# Mutating a minibinder against toxin YafO

The target is toxin YafO from Hahella.

Target sequence: MAVRLFYGKDIELQRHVPAVKKVIDAFEYYVNTGDPGRMFGKDVLTMRPRLAWEEKVKHVHLLDEKRFKIEKLHLRIQDRRTSDSFLLYCPGYLNPDYYMLLTIVWDNGHDFLRTDEKSLQKYAEEAFEFRMKW

Starting binder: SSEERYQAKLLVRRLMRIVDDLQESESNNPAHIAFAKREVAKFTSSELELLREMLSKKGVEVESFLESPELREKTLKALKKIMRELNA

Predicted structure:
């Protein structure tokens, strides 16, 4: 019933940072309402490494306000909203209204997804442990 | 022990994934059922017996999920209860 947010190590260390706090607040609204607002674009499963896909780790693209204002007609459809920044997160398994925020990639997100399997495996392992409990 | 409990949680989670994957697929597709059977076969005899024991306490036969979507749902509910008990 009620949304509950949990924070991986990277997010927990940065929760006080204003830009991170803004993403967290927007994400809570997004998962409570289904409304991506102006911040969230395309929201898709992370297909590799295998553990990330298995644990339903998703990345939702982060948009800046300048891009949204310029491209708003094209960007009205959430699936067309892409960027090189994203929030990495996963839902709970026992409690599907629970979410763990794993990290924010502020730049070079596509390159990160393509090349940084060590980091992605680490986040996928956090997701796995979260989803065993929650 | 906490190590034994963690290992039991890992086994339950592996079976949960097998059942979830089959439930998310087309339920009558023989290829998906055959794949699920192969995944179950990867459990050792002792691992499968532990799963069978835990599920029997919930009134569920360990391989029954292969038979129908209804039995998959029943099996998933039982596995979630077992996981919650192991987390307690």
């Amino acid at each position: 019933m009620a949304v509950r947010l949990f924070y991986g190590k990277d997010i927990e260390l940065q929760r006080h940072v204003p830009a991170v706090k803004k993403v967290i607040d927007a994400f809570e609204y997004y998962v409570n309402t289904g409304d991506p607002g102006r911040m969230f674009g395309k929201d898709v499963l992370t297909m590799r490494p295998r553990l990330a896909w298995e644990e339903k780790v998703k990345h939702v693209h982060l948009l800046d306000e300048k891009r949204f204002k310029i491209e708003k007609l094209h960007l009205r459809i959430q699936d067309r909203r892409t960027s090189d920044s994203f929030l990495l997160y996963c839902p709970g398994y026992l409690n599907p209204d629970y979410y763990m925020l794993l990290t924010i990639v502020w730049d070079n997100g596509h390159d990160f997804l393509r090349t940084d399997e060590k980091s992605l495996q680490k986040y996928a392992e956090e997701a796995f442990e979260f989803r065993m409990k929650w | 022990s906490s190590e034994e409990r963690y290992q039991a949680k890992l086994l339950v989670r592996r079976l949960m994934r097998i059942v979830d994957d089959l439930q998310e697929s087309e339920s009558n597709n023989p290829a998906h059922i055959a794949f699920a059977k192969r995944e179950v076969a990867k459990f050792t005899s002792s691992e499968l017996e532990l799963l069978r024991e835990m599920l029997s306490k919930k009134g569920v036969e360990v391989e029954s999920f292969l038979e129908s979507p209804e039995l998959r749902e029943k099996t998933l509910k039982a596995l979630k209860k077992i996981m919650r008990e192991l987390n307690a």

All structures and binding outcomes here are computed predictions, not measurements.

## Step 1: p.Arg17Phe

The binder's Arg17, on helix 1, lies against target Glu54 and forms salt bridges with Glu54 and Glu55. One would expect the p.Arg17Phe variant to bind more weakly than the parent, which stays. Phe still touches Glu54, but both bridges go, and binder Arg13 leaves target Phe128. A neutral ring is probably a poor partner for two carboxylates.

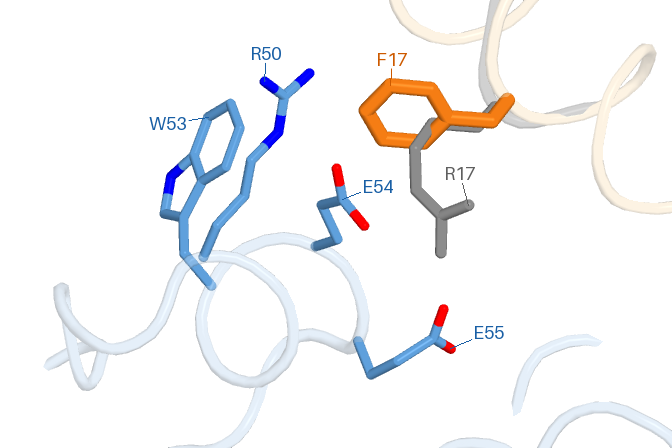
p.Arg17Phe near target Glu54 and Glu55, with the old side chain gray, the new one orange and target residues blue. Here and below, any dashes link polar atoms that lie close in one sampled model; the text counts only contacts that most of the models share.

## Step 2: p.Leu10Met/p.Met16Phe/p.Lys80Arg

On helix 1, Leu10 touches target Phe128 and Met132, and Met16 touches target Tyr93. Lys80, on helix 5, meets Tyr93 and neighboring Leu94. The trio is predicted to be strongly unfavorable for binding and is dropped. Met10 loses Met132, Phe16 keeps Tyr93, and Arg80 hydrogen-bonds to Tyr93's backbone. Binder Tyr6 and Asp20 lose their hydrogen bonds, which may outweigh the gains, though no single mutation can be blamed.

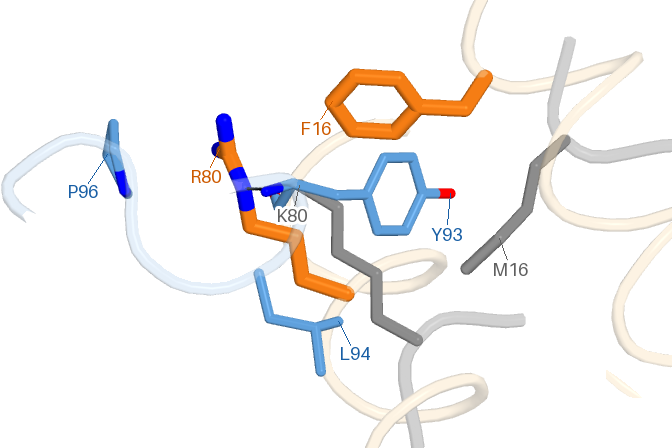
p.Lys80Arg and p.Met16Phe beside target Tyr93 and Leu94.

## Step 3: p.Arg17Asn/p.Glu24Gln/p.Arg84Ile

Binder Arg17 pairs with target Glu54 and Glu55, Glu24 pairs with target Lys56, and Arg84 hydrogen-bonds to the backbone of target Leu94. The predicted effect on affinity is detrimental, so the parent stands. Asn17 only grazes target Tyr93, while Gln24 and Ile84 find no lasting partner. Removing three charged side chains plausibly costs too many polar links.

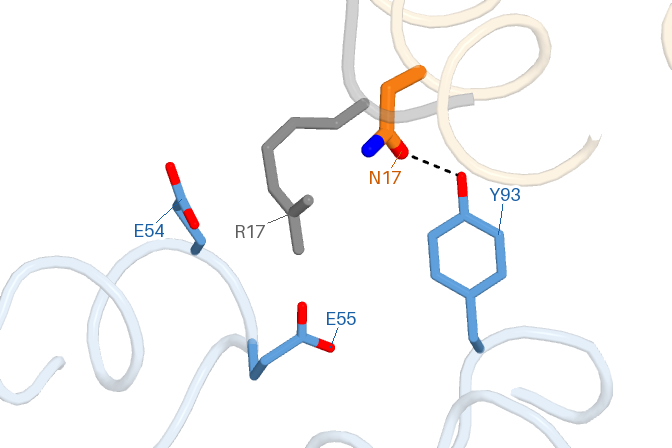
p.Arg17Asn with target Glu54, Glu55 and Tyr93.

## Step 4: p.Met83Leu

Met83, on the binder's helix 5, rests against target Leu94. One would expect this variant to bind about as tightly as the parent, and it is not adopted. Leu83 keeps the contact, although binder Arg13 slips off target Phe128. One medium-sized hydrophobic residue seems able to stand in for the other.

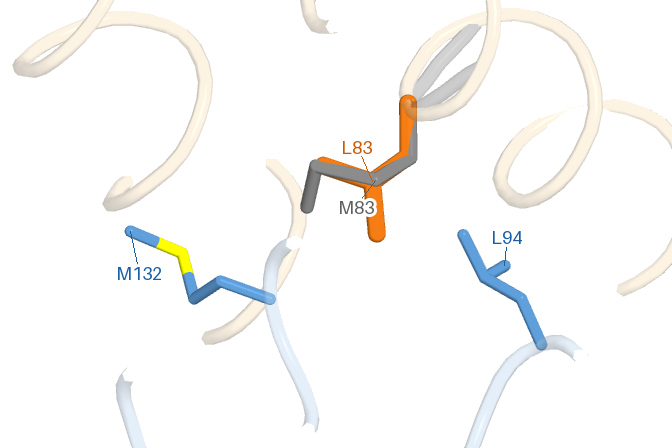
p.Met83Leu beside target Leu94 and Met132.

## Step 5: p.Asn87Arg

Near the binder's C-terminus, Asn87 hydrogen-bonds to the backbone of target Met132 and touches Lys133. p.Asn87Arg is predicted to be highly unfavorable for binding and is discarded. The complex has no reliable modelled arrangement, so new contacts cannot be read. A long cation may fit badly where a short amide meets the backbone, especially beside a lysine.

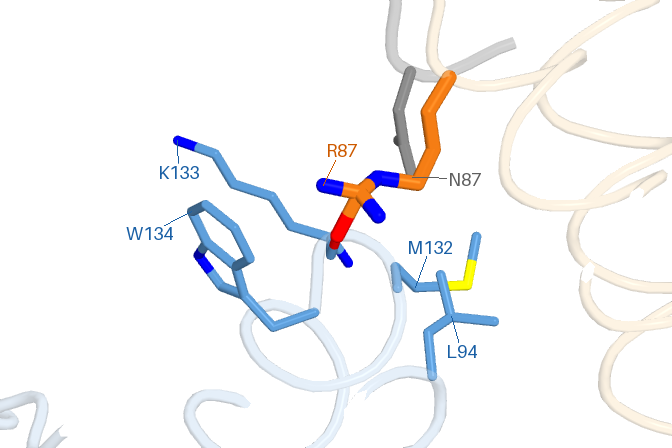
p.Asn87Arg near target Met132, Lys133 and Trp134.

## Step 6: p.Met83Trp

This mutation puts an indole where binder Met83 contacts target Leu94. The expected effect on affinity is severely detrimental, and Met stays. The binder's placement becomes too uncertain to interpret. Since Leu is tolerated here, bulk is a likelier problem than the loss of methionine itself.

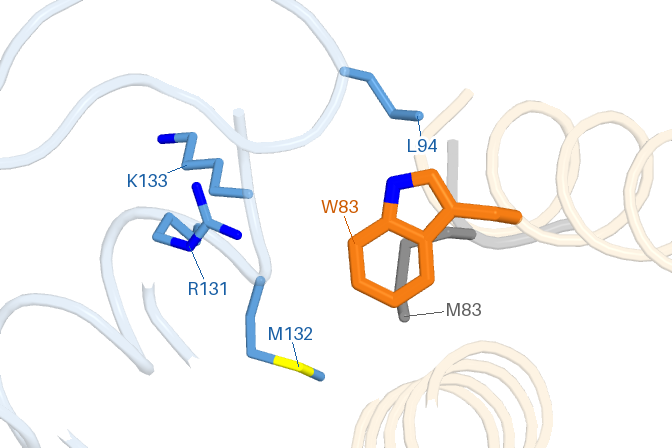
p.Met83Trp among target Leu94, Arg131, Met132 and Lys133.

## Step 7: p.Asn87Gln

Binder Asn87, which bonds to the target's Met132 backbone and touches Lys133, grows by one methylene. One would expect weaker binding than the parent's, so Asn is retained. Gln keeps both interactions and adds packing against Met132, but binder Asp20 and Lys80 lose target Tyr93. Perhaps the longer amide makes its bond only by shifting the binder.

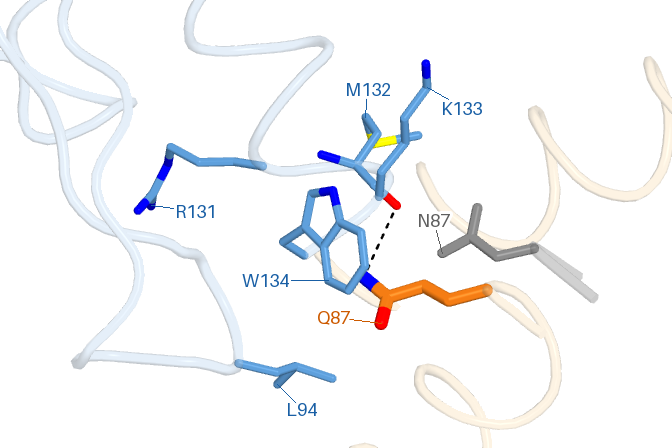
p.Asn87Gln near target Met132 and Lys133.

## Step 8: p.Tyr6Phe/p.Arg17Ala/p.Leu76Asp

Binder Tyr6 hydrogen-bonds to target Glu129 and lies against it and Met132. Arg17 bridges to target Glu54 and Glu55, while Leu76, on helix 5, just brushes target Tyr93. The set is predicted to be very unfavorable for binding and is rejected. No trustworthy docking emerges. Losing the hydroxyl and the guanidinium removes partners for three glutamates, a plausible cause, but Asp76 could contribute too.

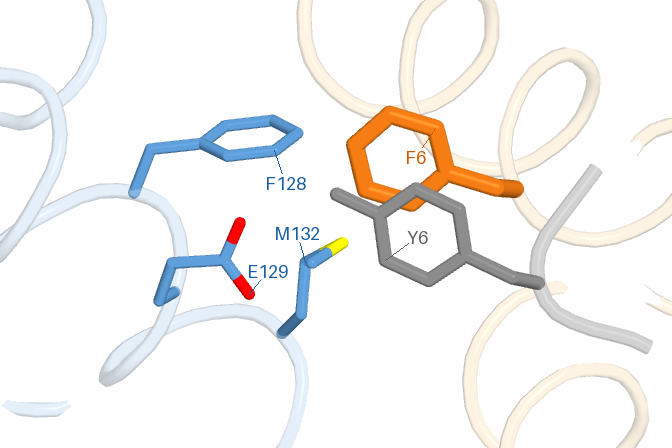
p.Tyr6Phe with target Phe128, Glu129 and Met132.

## Step 9: p.Arg84Ala

Arg84 reaches from the binder's helix 5 to hydrogen-bond with the backbone of target Leu94. The computed effect on affinity is strongly detrimental, leaving the parent in place. Ala makes no persistent contact, just like Ile in step 3. That suggests the position needs a long side chain to reach this target loop.

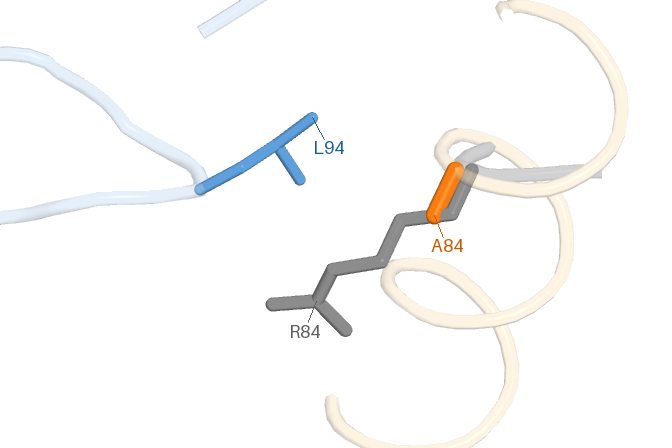
p.Arg84Ala opposite target Leu94.

## Step 10: p.Leu10Arg

Binder Leu10 sits against the hydrophobic target pair Phe128 and Met132. One would expect p.Leu10Arg to bind far more weakly than the parent, and it is set aside. Arg keeps only Phe128, and binder Arg17 loses its bridge to target Glu55. This nonpolar patch probably suits a compact hydrocarbon better than a long, charged side chain.

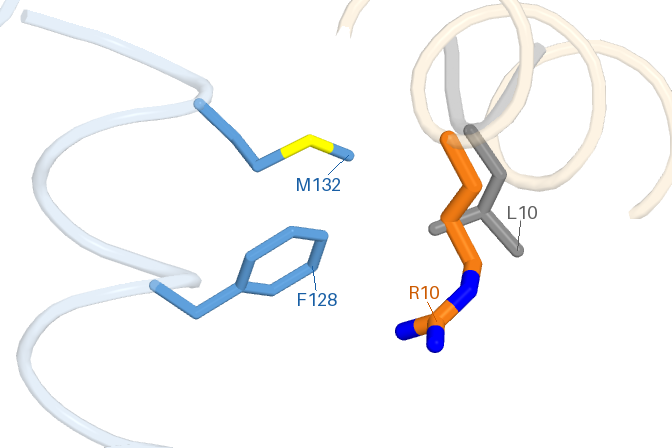
p.Leu10Arg against target Phe128 and Met132.

## Step 11: p.Val12Ile/p.Met16Ala/p.Leu76Gln

In the binder, Val12 has no regular target partner, Met16 leans on target Tyr93, and Leu76 skims the same ring. The combination is predicted to be favorable for binding and becomes the parent. Ile12 remains off the interface, Ala16 still touches Tyr93, and Gln76 hardly does.

Elsewhere, binder Asp21 gains contact with target Trp53, and Arg84 settles against Leu94. Binder Tyr6 loses its packing with Glu129, Arg13 leaves Phe128, and Asp20 loses its hydrogen bond to Tyr93. These mixed changes do not explain the gain, and none of the three mutations is tested alone.

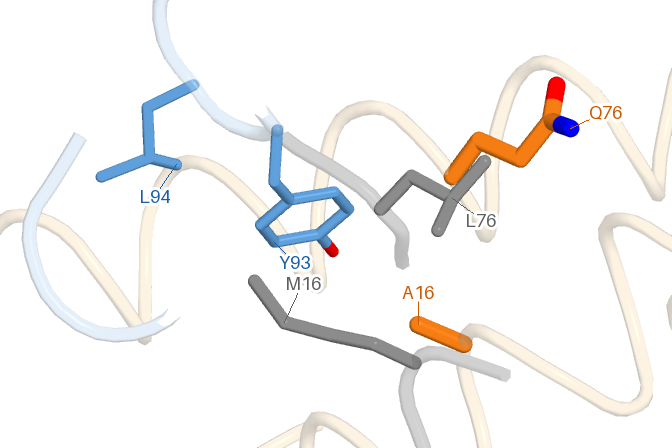
p.Met16Ala and p.Leu76Gln near target Tyr93 and Leu94.

## Step 12: p.Lys80His

Binder Lys80 lies along target Tyr93 and Leu94. Essentially no effect on affinity is expected, and Lys stays. His keeps both contacts, while binder Asp21 loses target Trp53. Because histidine is mostly uncharged at neutral pH, packing may matter more here than charge.

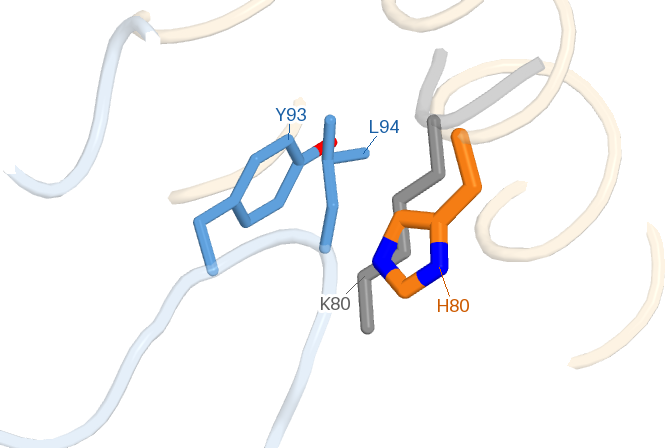
p.Lys80His beside target Tyr93 and Leu94.

## Step 13: p.Met83Leu

The swap at binder Met83, which touches target Leu94, is now made with Ile12, Ala16 and Gln76 present. One would expect this variant to bind more tightly than the parent, which it replaces. Leu83 touches both Tyr93 and Leu94, and binder Asp20 regains its hydrogen bond to Tyr93. Binder Ala16 and Asp21 lose Tyr93 and Trp53, respectively.

The same mutation is predicted to be neutral in step 4, so its value depends on context. Possibly the smaller residue at position 16 lets Tyr93 settle against the leucine.

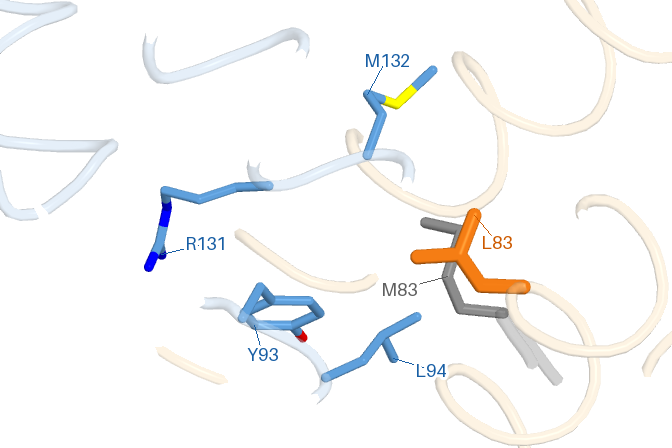
p.Met83Leu with target Tyr93, Leu94, Arg131 and Met132.

## Step 14: p.Leu10Tyr/p.Glu24Asp/p.Leu83Tyr

Binder Leu10 contacts target Phe128 and Met132, Glu24 pairs with target Lys56, and Leu83 covers target Tyr93 and Leu94. These mutations are predicted to be very unfavorable for binding and are not kept. Tyr10 loses Met132, and the shorter Asp24 scarcely reaches Lys56. Tyr83 adds packing and a backbone hydrogen bond with Met132, but binder Asn87 loses its own bond there, and Asp20 loses its bond to Tyr93. Crowding at 83 would fit the Trp result, though all three changes may contribute.

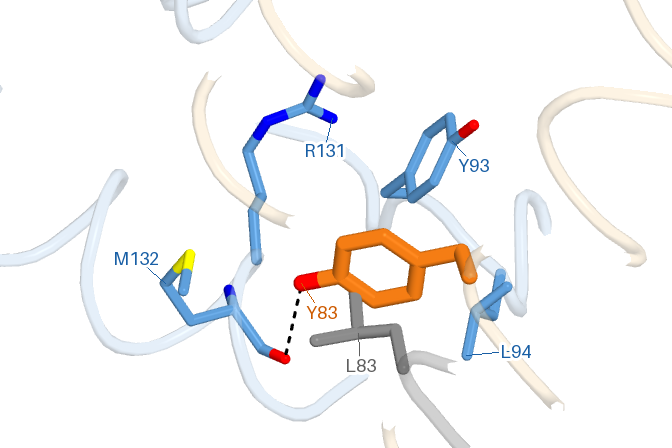
p.Leu83Tyr among target Tyr93, Leu94, Arg131 and Met132.

## Step 15: p.Arg17Phe

In the updated parent, binder Arg17 still forms salt bridges with target Glu54 and Glu55. The predicted effect of Phe on affinity is detrimental, so Arg remains. The ring touches Glu54 and now target Trp53 as well, but the extra aromatic contact apparently cannot repay the lost charge pairing.

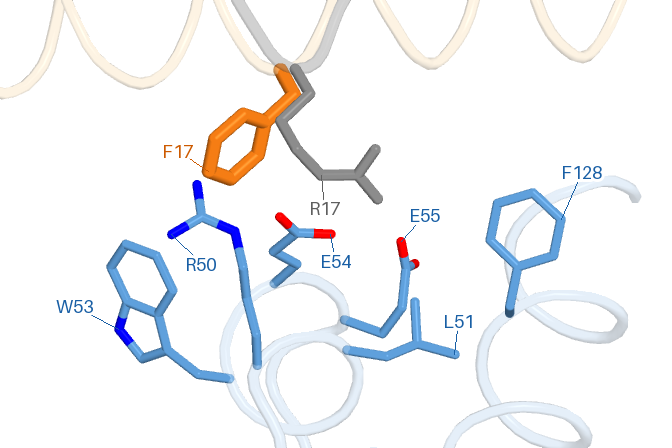
p.Arg17Phe near target Trp53, Glu54 and Glu55.

## Step 16: p.Tyr6Arg

Binder Tyr6 hydrogen-bonds to target Glu129 and rests against both it and Met132. One would expect p.Tyr6Arg to bind roughly as tightly as the parent, which is retained. Arg gives up the packing and forms a salt bridge with Glu129. This looks like an even trade between two ways of engaging one carboxylate.

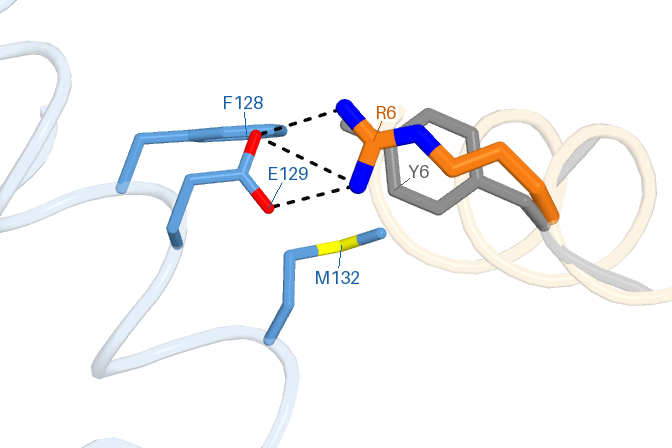
p.Tyr6Arg with target Phe128, Glu129 and Met132.

## Step 17: p.Leu10Lys/p.Lys80Arg/p.Asn87Phe

Binder Leu10 meets target Phe128 and Met132, and Lys80 meets target Tyr93 and Leu94. Asn87 by now hydrogen-bonds to the target backbone at both Met132 and Lys133. The trio is predicted to be strongly unfavorable for binding and is dropped.

Lys10 keeps both contacts but brings charge to a nonpolar patch, and Arg80 disengages. Phe87 spreads over target Leu94, Met132, Lys133 and Trp134 without Asn's hydrogen bonds. Binder Lys9 gains a bond to the Met132 backbone, but Arg13, Arg17 and Asp20 lose polar links to target Arg131, Glu54 and Tyr93, respectively. The added packing seemingly cannot compensate, though individual effects are inseparable.

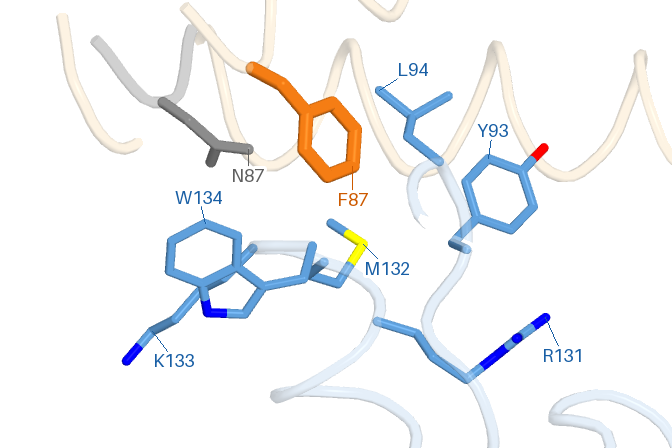
p.Asn87Phe near target Leu94, Met132, Lys133 and Trp134.

## What the predictions favor

The best design is the one from step 13, carrying p.Val12Ile/p.Met16Ala/p.Leu76Gln/p.Met83Leu. It has a confidently modelled interface and is predicted to bind far better than the starting binder.

Final binder: SSEERYQAKLLIRRLARIVDDLQESESNNPAHIAFAKREVAKFTSSELELLREMLSKKGVEVESFLESPELREKTQKALKKILRELNA

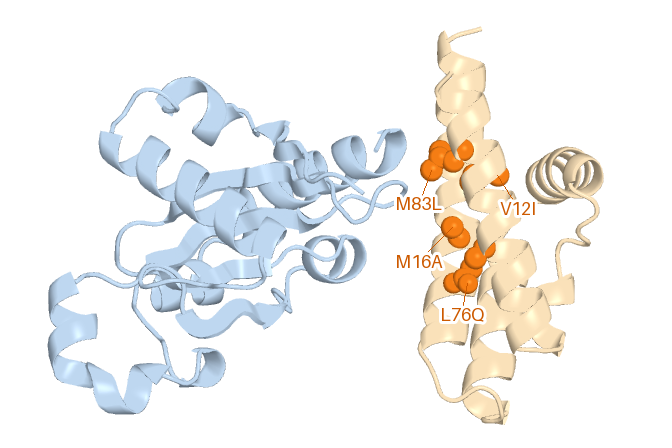
The final complex, with the target pale blue, the binder pale orange and side chains that differ from the start as orange spheres.

On the binder's helix 1, the predictions favor Arg17 opposite target Glu54 and Glu55, and hydrophobic Leu10 against Phe128 and Met132. Position 6 accepts Tyr or Arg as a partner for target Glu129. Binder Arg13, Asp20 and Glu24 keep polar links to target Glu55, Tyr93 and Lys56, respectively, though none is mutated alone.

On helix 5, the target's Tyr93 and Leu94 loop suits Lys or His at 80, a long Arg at 84, and a medium hydrophobic residue at 83. Leu is preferred there when accompanied by Ile12, Ala16 and Gln76. Position 87 favors Asn, a short amide that bonds to the target backbone at Met132 and Lys133.

The predictions argue against removing the charge at 17, adding charge at 10, putting large aromatics at 83, truncating Arg84 or lengthening the side chain at 87. Extra packing that comes at the expense of existing salt bridges and hydrogen bonds tends to lower predicted affinity.